# An ASCH-domain protein and a nanobody: replacements at the interface

The target is the ASC-1-like (ASCH) protein from Actinomycetes, possibly a single domain of it.

Target sequence: MNLYRRYFDLVAAGRKTVEVRVQYPSLRDLAAGRYLRFACGQDECLVRVVRVARYTSFEEMLDAEGPARVDPDASREEQLSSIRGIYGPEKEALGVLAIEIERVAA

Starting nanobody sequence: QVQLQESGGGLVQPGGSLRLSCAASGDIDSLFIMGWYRQSPGKQRELVATIIRDGGAVHVYSVKGRFTISRENAKNAWYLQMNSLKPEDTGVYYCHAEDSDRRESWGQGTQVTVSS

A model of the two together, with the target as the first chain:
């Protein structure tokens, strides 16, 4: 899975423990115990899925998961604005997916 | 390809101000996330601030209230206004951009030195 640079760096440093997606059909079967490979440019890191949670909105997800687990460098309001800028209003209507992850040691 | 060029770095006293500029050229229509990173000697490159074309800005904790990222869509440029500069802000500042396909581009860097 590809990440924007700032989110990739946070995952790679172990500072971001929750990844946010919309509920695309391709993510329907994502479950705890699965491994994901994140990439940005030439950099890669491996994570294990710990938990998958579903929400109806980004606001609900951030309130339930905690903003610092999603992005420790941004306030709740900054995160909400950024996530909605990335997906746009129509994609939020698909539903929100919170993916709790842990770094797999190299 | 997108090419990025920084300007506005220099030597400044503690408490002073600088404004960095990043100009983008090339295949600029797809630019989506624009930002600034910095690297001090012997340290890893770190985020300073980002702005999303259709979203808000993020400033890391160490610069909130002192630095402001902004963009000028008509010029394909973004800026970092740096106020109340401290010696720990010294480093090479890189502009950075990503398109909606998550392809990234980096500038060459501009030196900022905060010293008496």
């Amino acid at each position: 899975m590809n990440l924007y640079r700032r989110y990739f760096d946070l995952v790679a440093a172990g500072r971001k423990t929750v990844e946010v997606r919309v509920q695309y059909p391709s993510l329907r079967d994502l479950a705890a115990g699965r491994y994901l490979r994140f990439a940005c440019g030439q950099d890669e890191c491996l994570v294990r899925v710990v938990r998958v949670a579903r929400y109806t909105s980004f606001e609900e997800m951030l309130d339930a998961e905690g903003p610092a687990r999603v992005d420790p460098d941004a306030s709740r309001e900054e995160q909400l604005s950024s996530i909605r800028g990335i997906y746009g209003p129509e994609k939020e209507a698909l539903g929100v997916l919170a993916i709790e992850i842990e770094r797999v040691a190299a | 390809q997108v090419q990025l060029q920084e300007s506005g770095g220099g030597l400044v006293q503690p408490g002073g101000s600088l404004r960095l500029s990043c100009a983008a050229s090339g295949d600029i229509d797809s630019l989506f996330i624009m930002g600034w990173y910095r690297q001090s000697p012997g340290k890893q490159r770190e985020l300073v601030a980002t702005i999303i074309r259709d979203g808000g800005a993020v400033h890391v904790y160490s610069v909130k209230g002192r630095f402001t990222i902004s963009r000028e869509n008509a010029k394909n440029a973004w800026y970092l206004q740096m106020n109340s500069l401290k010696p720990e802000d010294t480093g090479v500042y890189y502009c950075h951009a990503e398109d909606s396909d998550r392809r990234e581009s980096w500038g060459q860097g501009t030196q900022v030195t905060v010293s008496s």

Nobody has made or tested any of the binders described here; the structures and the effects on binding are all computed predictions.

## CDR2 and CDR3 against the target's helices

Problem: Val58 in the binder's CDR2 packs against the target's Arg6, Ala74 and Glu78. What happens when V58N puts a polar amide there?

Solution: The mutant is a far poorer predicted binder than the starting design, which stays the incumbent. The model gives no trustworthy pose, so there are no new contacts to read. Asparagine could in principle hydrogen-bond with charged neighbours, and the old contacts alone don't explain so large a drop.

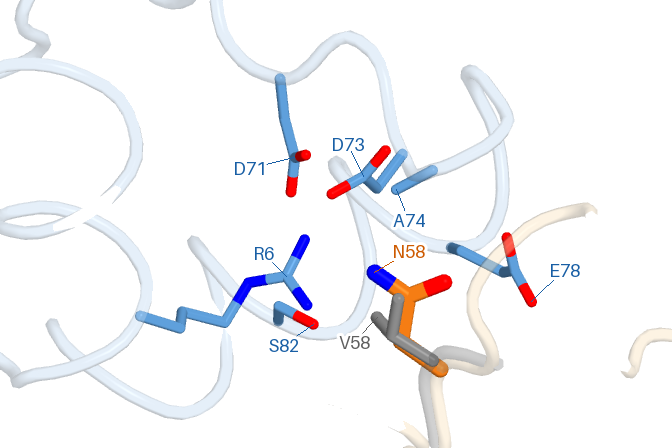
Close-up of V58N laid onto the earlier design's pose, with the old side chain gray, the new one orange and target residues Arg6, Asp71, Asp73, Ala74, Glu78 and Ser82 blue. The close-ups each come from a single predicted structure, whose polar contacts are dashed; some don't hold up in repeat predictions, and the text doesn't count them.

Problem: Ile52, also in the binder's CDR2, touches the target's Ser82, Gly85 and Ile86. Can I52F, a larger aromatic side chain, take its place?

Solution: By the model, this mutant is far less likely to bind, and the incumbent keeps Ile52. Phe52 retains contact only with the target's Ser82. Hydrogen bonds made elsewhere by the binder's Tyr37, Gly56 and Arg102 disappear too. The likely reason is size: the bulkier ring seems to fit poorly here and to disturb the surrounding interface.

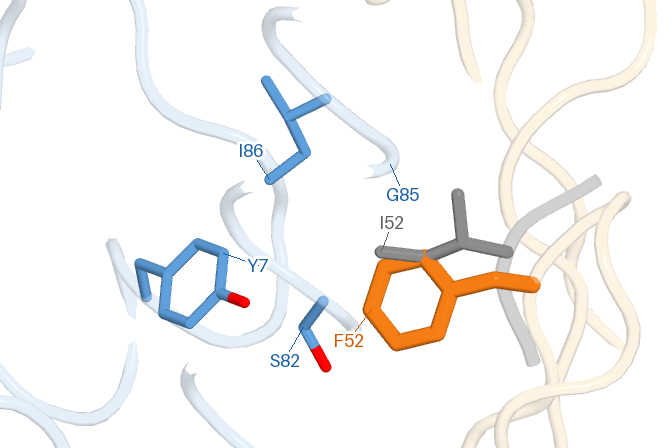
Close-up of I52F with target residues Tyr7, Ser82, Gly85 and Ile86.

Problem: Glu98 in the binder's CDR3 packs on the target's Tyr4 and Arg5, and its side chain hydrogen-bonds to the backbone of Arg5. E98Q keeps nearly the same size but removes the negative charge. Does the charge matter?

Solution: The mutant badly underperforms the incumbent in silico, so Glu98 stays. No reliable pose comes with it. Loss of the negative charge beside the target's Arg5 is one possible cause, but the contacts don't settle the matter, since glutamine can still form hydrogen bonds.

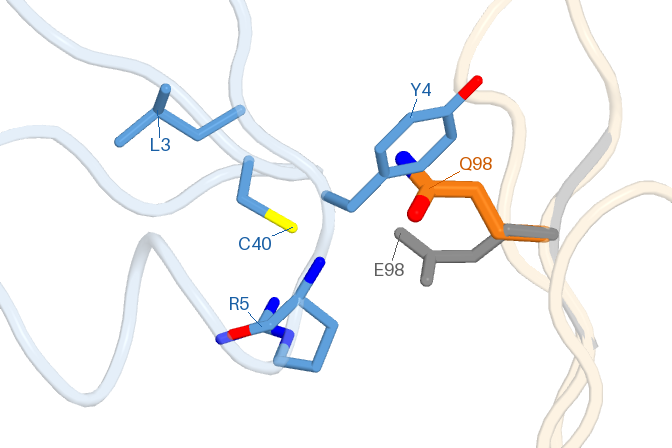
Close-up of E98Q laid onto the earlier design's pose, with target residues Leu3, Tyr4, Arg5 and Cys40.

Problem: F32Y + I52L + H96G changes all three CDRs at once. In the incumbent, Phe32 (CDR1) packs on the target's Tyr4 and Ile86, Ile52 (CDR2) on Ser82, Gly85 and Ile86, and His96 (CDR3) on Arg5. Can the interface absorb all three replacements?

Solution: It is a far poorer predicted binder, and none of the three is carried forward. The model can't place the mutant with confidence. H96G removes a whole side chain that met the target's Arg5, which may contribute, but the three effects can't be separated here.

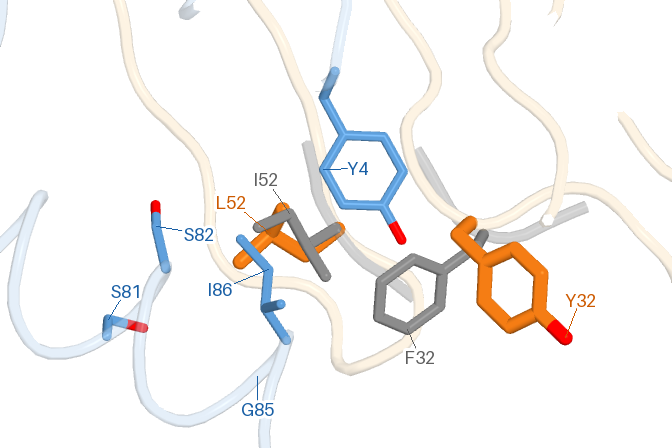
Close-up of F32Y and I52L laid onto the earlier design's pose, with target residues Tyr4, Ser81, Ser82, Gly85 and Ile86.

## The target's N-terminal strand of contacts and its first helix

Problem: Arg102 in the binder's CDR3 packs on the target's Asn2, Leu3 and Tyr4, and its side chain hydrogen-bonds to the backbone of Asn2. R102K keeps the positive charge on a different head group. Is the exchange neutral?

Solution: No: the mutant outperforms the incumbent in silico and replaces it, so Lys102 is carried forward. Lys102 still packs on the same three target residues, but the hydrogen bond to Asn2 is gone. The contacts therefore don't explain the gain; they show only that the packing survives.

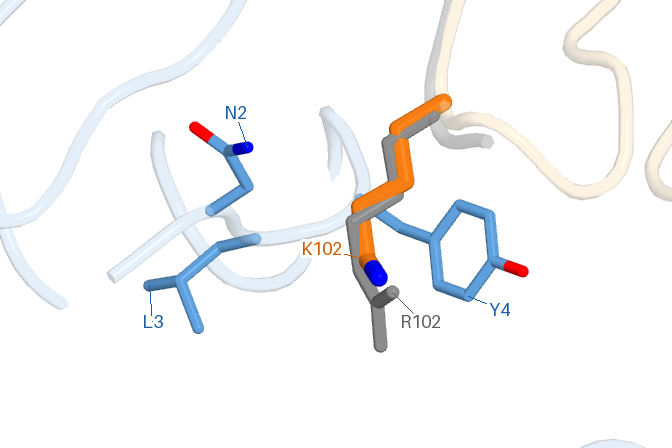
Close-up of R102K with target residues Asn2, Leu3 and Tyr4.

Problem: Back at Val58, which packs on the target's Arg6, Ala74 and Glu78, V58S offers a small hydroxyl in place of a greasy side chain. How does the new incumbent respond?

Solution: This mutant is a better predicted binder and becomes the incumbent, now carrying both Ser58 and Lys102. Ser58 hydrogen-bonds with the target's Arg6 and Glu78 and still packs on Glu78, though a backbone hydrogen bond from the binder's His59 to Glu78 is lost. A small polar group probably suits these two charged residues; the failure of asparagine suggests that polarity alone isn't enough.

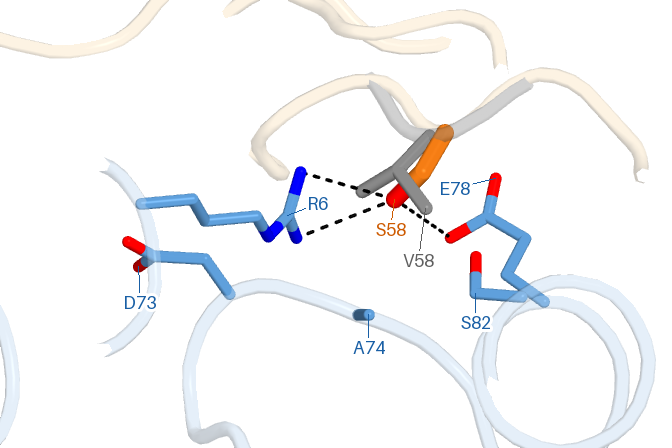
Close-up of V58S with target residues Arg6, Asp73, Ala74, Glu78 and Ser82.

Problem: Ile33 in the binder's CDR1 packs on the target's Tyr4. I33M swaps a branched hydrophobic side chain for a longer, more flexible one. Does the shape matter?

Solution: Hardly, by the model: the mutant is on a par with the incumbent, which stays as it was with Ile33. Met33 also packs on the target's Tyr4. Both side chains are hydrophobic, which probably explains the even result.

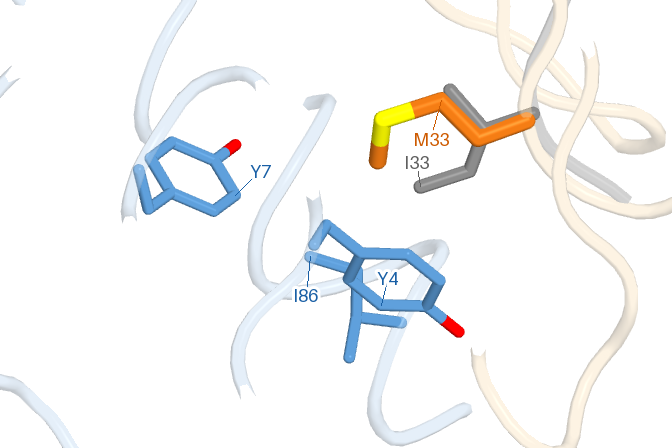
Close-up of I33M with target residues Tyr4, Tyr7 and Ile86.

Problem: F32L + I33P + D99F alters two neighbours in CDR1 and one residue in CDR3. Phe32 packs on the target's Tyr4 and Ile86, Ile33 packs on Tyr4, and Asp99 makes only marginal contact with Tyr4. What does the trio do?

Solution: The mutant is far less likely to bind, by the model, and the incumbent is unchanged. Its predicted placement is too uncertain to yield contacts. Proline restricts the backbone and could disturb CDR1, but nothing here separates its effect from those of the other two.

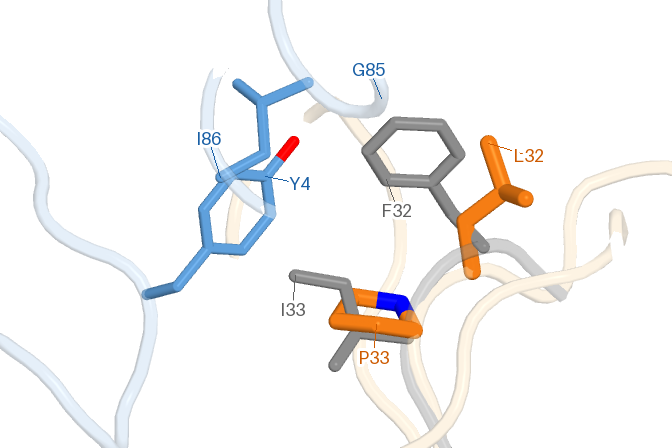
Close-up of F32L and I33P laid onto the earlier design's pose, with target residues Tyr4, Gly85 and Ile86.

## The CDR3 tip and the CDR2 floor

Problem: Ser100 in the binder's CDR3 sits at the edge of the interface, with only slight contact to the target's Tyr4. S100A removes its hydroxyl. Is that hydroxyl needed?

Solution: Apparently not. The mutant matches the incumbent in silico, and Ser100 is retained. Ala100 has the same slight contact with the target's Tyr4, so a small change in polarity at this edge probably has little to act on.

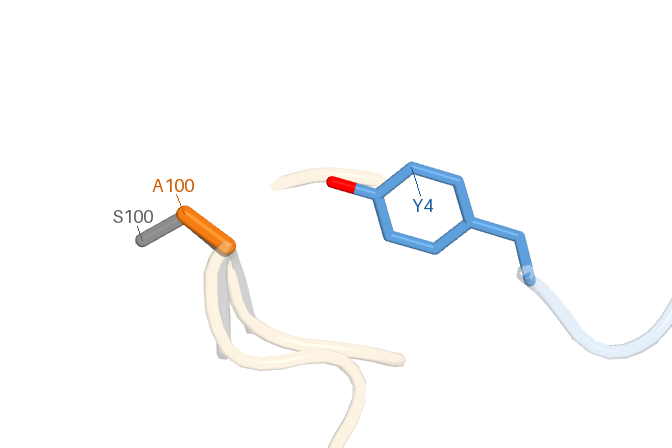
Close-up of S100A with target residue Tyr4.

Problem: Lys102 in CDR3 packs on the target's Asn2, Leu3 and Tyr4. K102Y trades its positive charge for an aromatic ring. Can a ring serve as well?

Solution: The mutant is a far poorer predicted binder, and Lys102 stays. No dependable pose is available, so any new contacts are unknown. Losing the positive charge may be the cause, as both arginine and lysine give confident interfaces here.

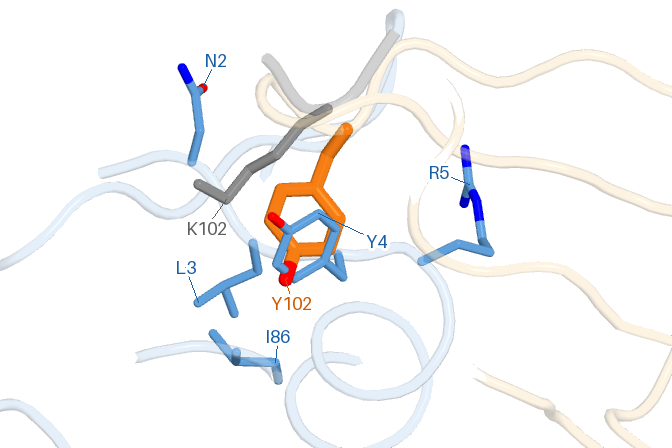
Close-up of K102Y laid onto the earlier design's pose, with target residues Asn2, Leu3, Tyr4, Arg5 and Ile86.

Problem: I52L now comes alone. Ile52 in CDR2 touches the target's Ser82, Gly85 and Ile86, and leucine has the same size and greasiness but branches differently. Is it an equal substitute?

Solution: Not quite: the mutant underperforms the incumbent in silico, by a clear margin but not a collapse, and Ile52 stays. Leu52 still packs on the target's Ser82 and Gly85 but loses Ile86. That lost hydrophobic contact is a plausible reason.

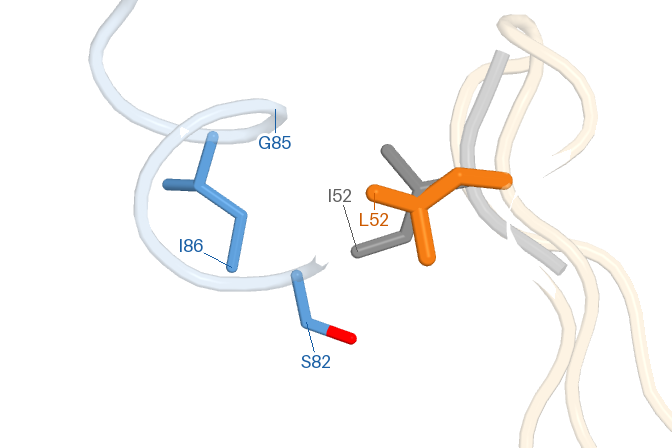
Close-up of I52L with target residues Ser82, Gly85 and Ile86.

Problem: Glu98 in CDR3 packs on the target's Tyr4 and Arg5 and hydrogen-bonds through its side chain to the backbone of Arg5. What if E98K reverses its charge?

Solution: By the model, the mutant is far less likely to bind, so the incumbent keeps Glu98. Its pose can't be trusted. The probable reason is repulsion, since lysine brings a second positive charge close to the target's Arg5.

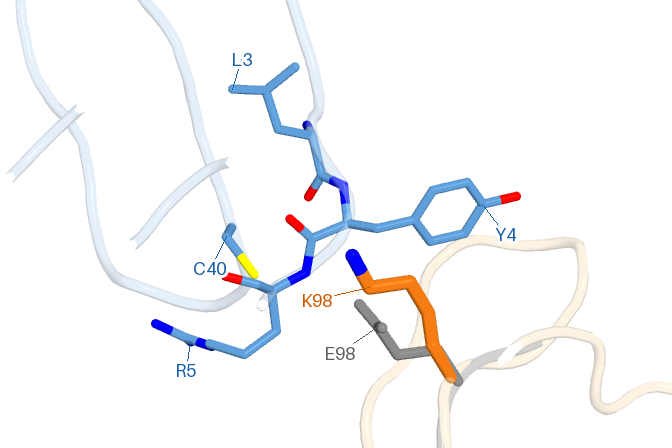
Close-up of E98K laid onto the earlier design's pose, with target residues Leu3, Tyr4, Arg5 and Cys40.

Problem: Ser58 in CDR2 hydrogen-bonds with the target's Arg6 and Glu78 and packs on Glu78. S58T keeps the hydroxyl and adds a methyl group. Is there room for it?

Solution: The mutant is a poorer predicted binder, and Ser58 stays. Thr58 packs on the target's Arg6 and Ala74 but has neither of serine's hydrogen bonds. Elsewhere, the binder's Thr50 loses its hydrogen bond to Arg6, and Tyr61 loses one to the backbone of Ala74. The extra bulk probably costs more in polar contacts than it returns in packing.

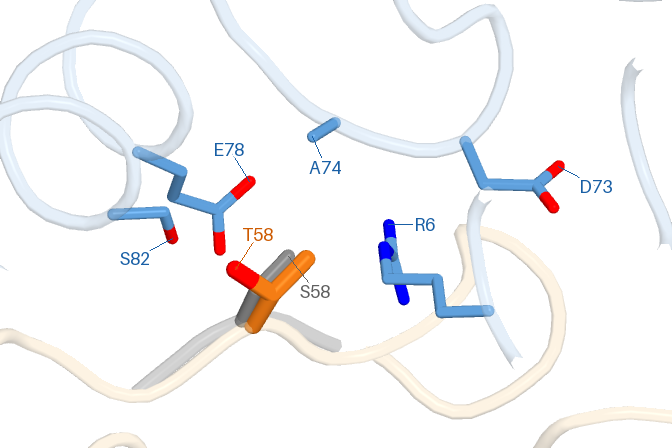
Close-up of S58T with target residues Arg6, Asp73, Ala74, Glu78 and Ser82.

## CDR1, CDR2 and CDR3 around the target's Tyr4 and Arg5

Problem: F32H + I33N + E98R makes two CDR1 residues more polar and reverses a charge in CDR3. Phe32 packs on the target's Tyr4 and Ile86, Ile33 on Tyr4, and Glu98 on Tyr4 and Arg5, with a side-chain hydrogen bond to the backbone of Arg5. Does the set hold together?

Solution: It badly underperforms the incumbent in silico, and all three old residues stay. The model finds no pose worth reading. Arg98 would place like charges together near the target's Arg5, a likely contributor, though the CDR1 replacements may matter as well.

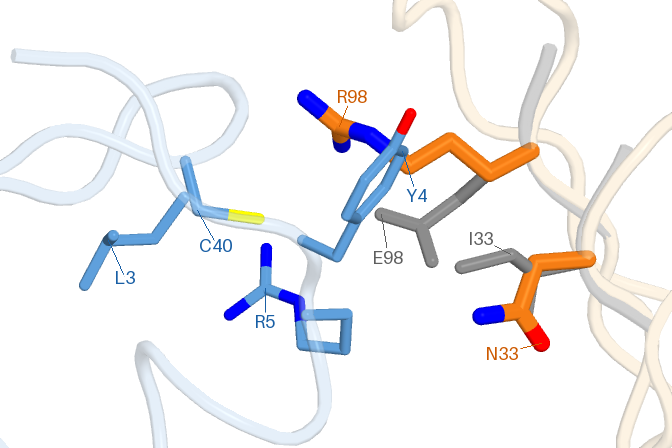
Close-up of E98R and I33N laid onto the earlier design's pose, with target residues Leu3, Tyr4, Arg5 and Cys40.

Problem: K102S shortens the CDR3 side chain that packs on the target's Asn2, Leu3 and Tyr4, and removes its charge. Can a small polar residue fill in?

Solution: The mutant is a far poorer predicted binder, and the incumbent keeps Lys102. The interface is not confidently modelled. Serine is both short and neutral, so it probably can't replace lysine's reach or its charge.

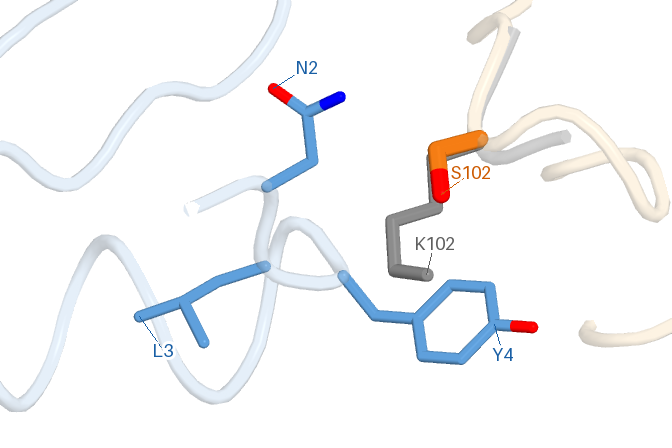
Close-up of K102S laid onto the earlier design's pose, with target residues Asn2, Leu3 and Tyr4.

Problem: F32R replaces the CDR1 aromatic ring, which packs on the target's Tyr4 and Ile86, with a long charged side chain. Is the ring essential?

Solution: Seemingly not, as the mutant is level with the incumbent by the model; Phe32 stays. Arg32 hydrogen-bonds through its side chain to the backbone of the target's Gly85 and Ile86. The binder's Glu104 gains packing on Arg5 and Cys40, while Tyr61 loses its contacts with Ala74 and Ser75. New polar contacts may offset the lost packing.

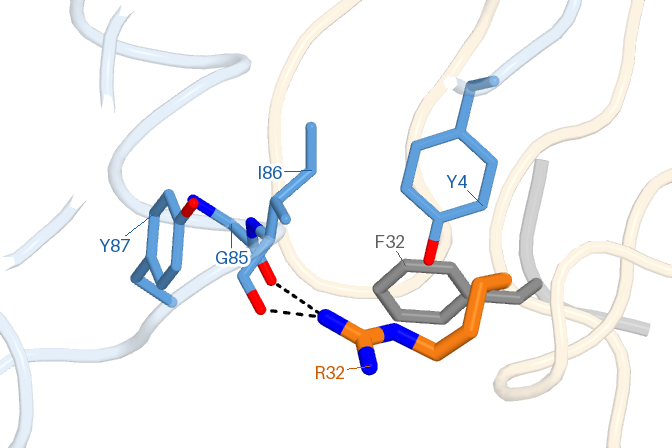
Close-up of F32R with target residues Tyr4, Gly85, Ile86 and Tyr87.

Problem: F32I + I33D + T50L touches CDR1 twice and CDR2 once. Phe32 packs on the target's Tyr4 and Ile86, Ile33 packs on Tyr4, and Thr50 hydrogen-bonds with Arg6. What follows?

Solution: The mutant is far less likely to bind, by the model, and nothing is carried forward. It has no pose firm enough to interpret. Leucine can't make threonine's side-chain hydrogen bond to the target's Arg6, which may hurt, but the blame can't be divided among the three.

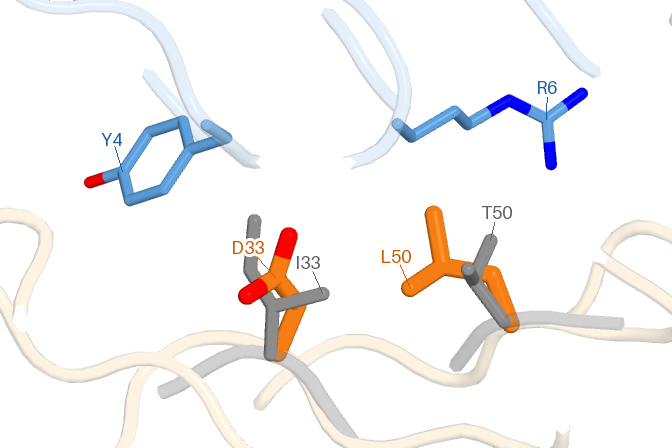
Close-up of T50L and I33D laid onto the earlier design's pose, with target residues Tyr4 and Arg6.

Problem: K102E turns the positive side chain packing on the target's Asn2, Leu3 and Tyr4 into a negative one. Does the sign of the charge count?

Solution: The mutant is a far poorer predicted binder, and Lys102 remains. Once more the predicted pose is unreliable. The reversed charge is the likeliest reason, in keeping with the results for tyrosine and serine.

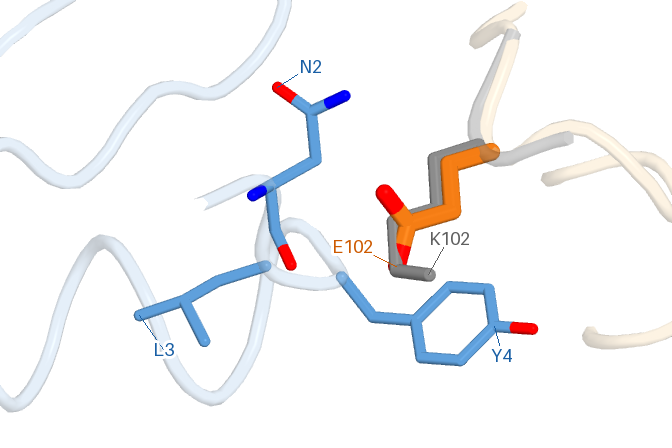
Close-up of K102E laid onto the earlier design's pose, with target residues Asn2, Leu3 and Tyr4.

Problem: I33M + G56R + E98Q spans all three CDRs. Ile33 packs on the target's Tyr4; Gly56 makes a backbone hydrogen bond to Ser81; Glu98 packs on Tyr4 and Arg5 and hydrogen-bonds to the backbone of Arg5. How do the three fare together?

Solution: This mutant outperforms the incumbent in silico and replaces it, with all three replacements carried forward. Met33 packs on the target's Tyr4 and Ile86. Arg56 hydrogen-bonds through its side chain to the backbone of Ser81 and packs on Ser81 and Gly85. Gln98 packs as glutamate did and hydrogen-bonds to the backbone of Leu3 and Arg5. Ile52, however, loses Ser82 and Ile86. The added contacts plausibly outweigh that loss, but no single replacement can claim the gain. A negative charge at position 98 is evidently not required in every context.

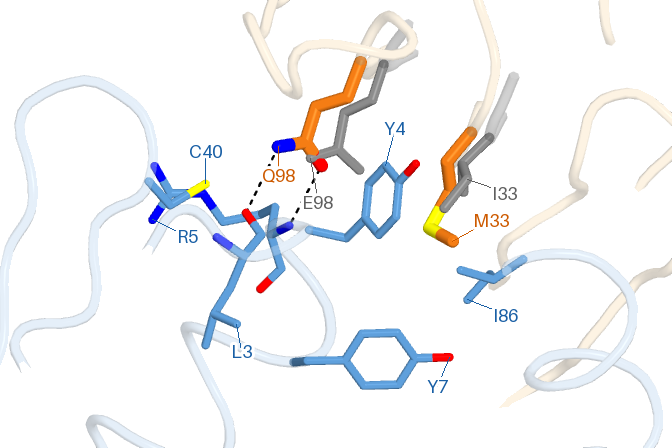
Close-up of E98Q and I33M with target residues Leu3, Tyr4, Arg5, Tyr7, Cys40 and Ile86.

The last incumbent is the overall best: the starting design with I33M + G56R + V58S + E98Q + R102K. It is a far better predicted binder than the start.

Final nanobody sequence: QVQLQESGGGLVQPGGSLRLSCAASGDIDSLFMMGWYRQSPGKQRELVATIIRDGRASHVYSVKGRFTISRENAKNAWYLQMNSLKPEDTGVYYCHAQDSDKRESWGQGTQVTVSS

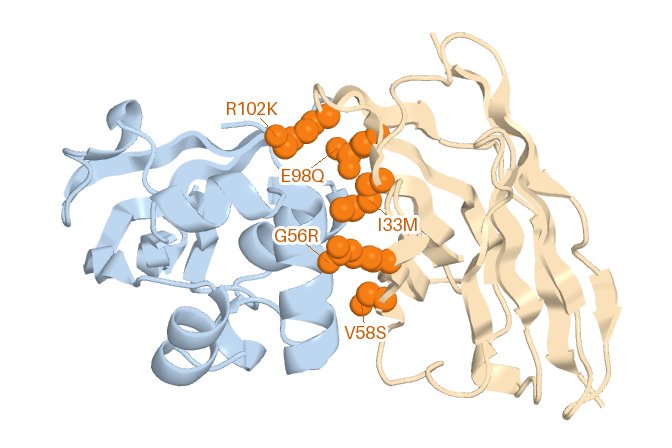
The whole final complex, with the target pale blue, the binder pale orange and the side chains that differ from the start shown as orange spheres.

## What this target wants from a binder

The predictions favor a long, positively charged side chain at binder position 102, against the target's Asn2, Leu3 and Tyr4. Lysine does better than arginine, while tyrosine, serine and glutamate all do far worse. At position 58, near the target's Arg6 and Glu78, they favor small, polar serine over valine or threonine; asparagine is best avoided. Position 52 wants isoleucine: leucine costs something and phenylalanine far more.

Position 98, beside the target's Arg5, should not be positively charged. Lysine fails alone, and arginine fails in a group. Glutamine fails alone in the starting design yet belongs to the best one, so its value seems to depend on its surroundings. Arginine at 56 looks promising against the target's Ser81 and Gly85, but it was never tried by itself.

CDR1 is more forgiving. Position 33 accepts isoleucine or methionine, and position 32 accepts phenylalanine or arginine. Other choices at both appear only in failing groups, so their own effects remain unknown. Position 100 tolerates serine or alanine. Two modelled salt bridges, from the binder's Glu104 to the target's Arg5 and from Lys64 to Glu78, were never challenged, so keeping them is the cautious choice.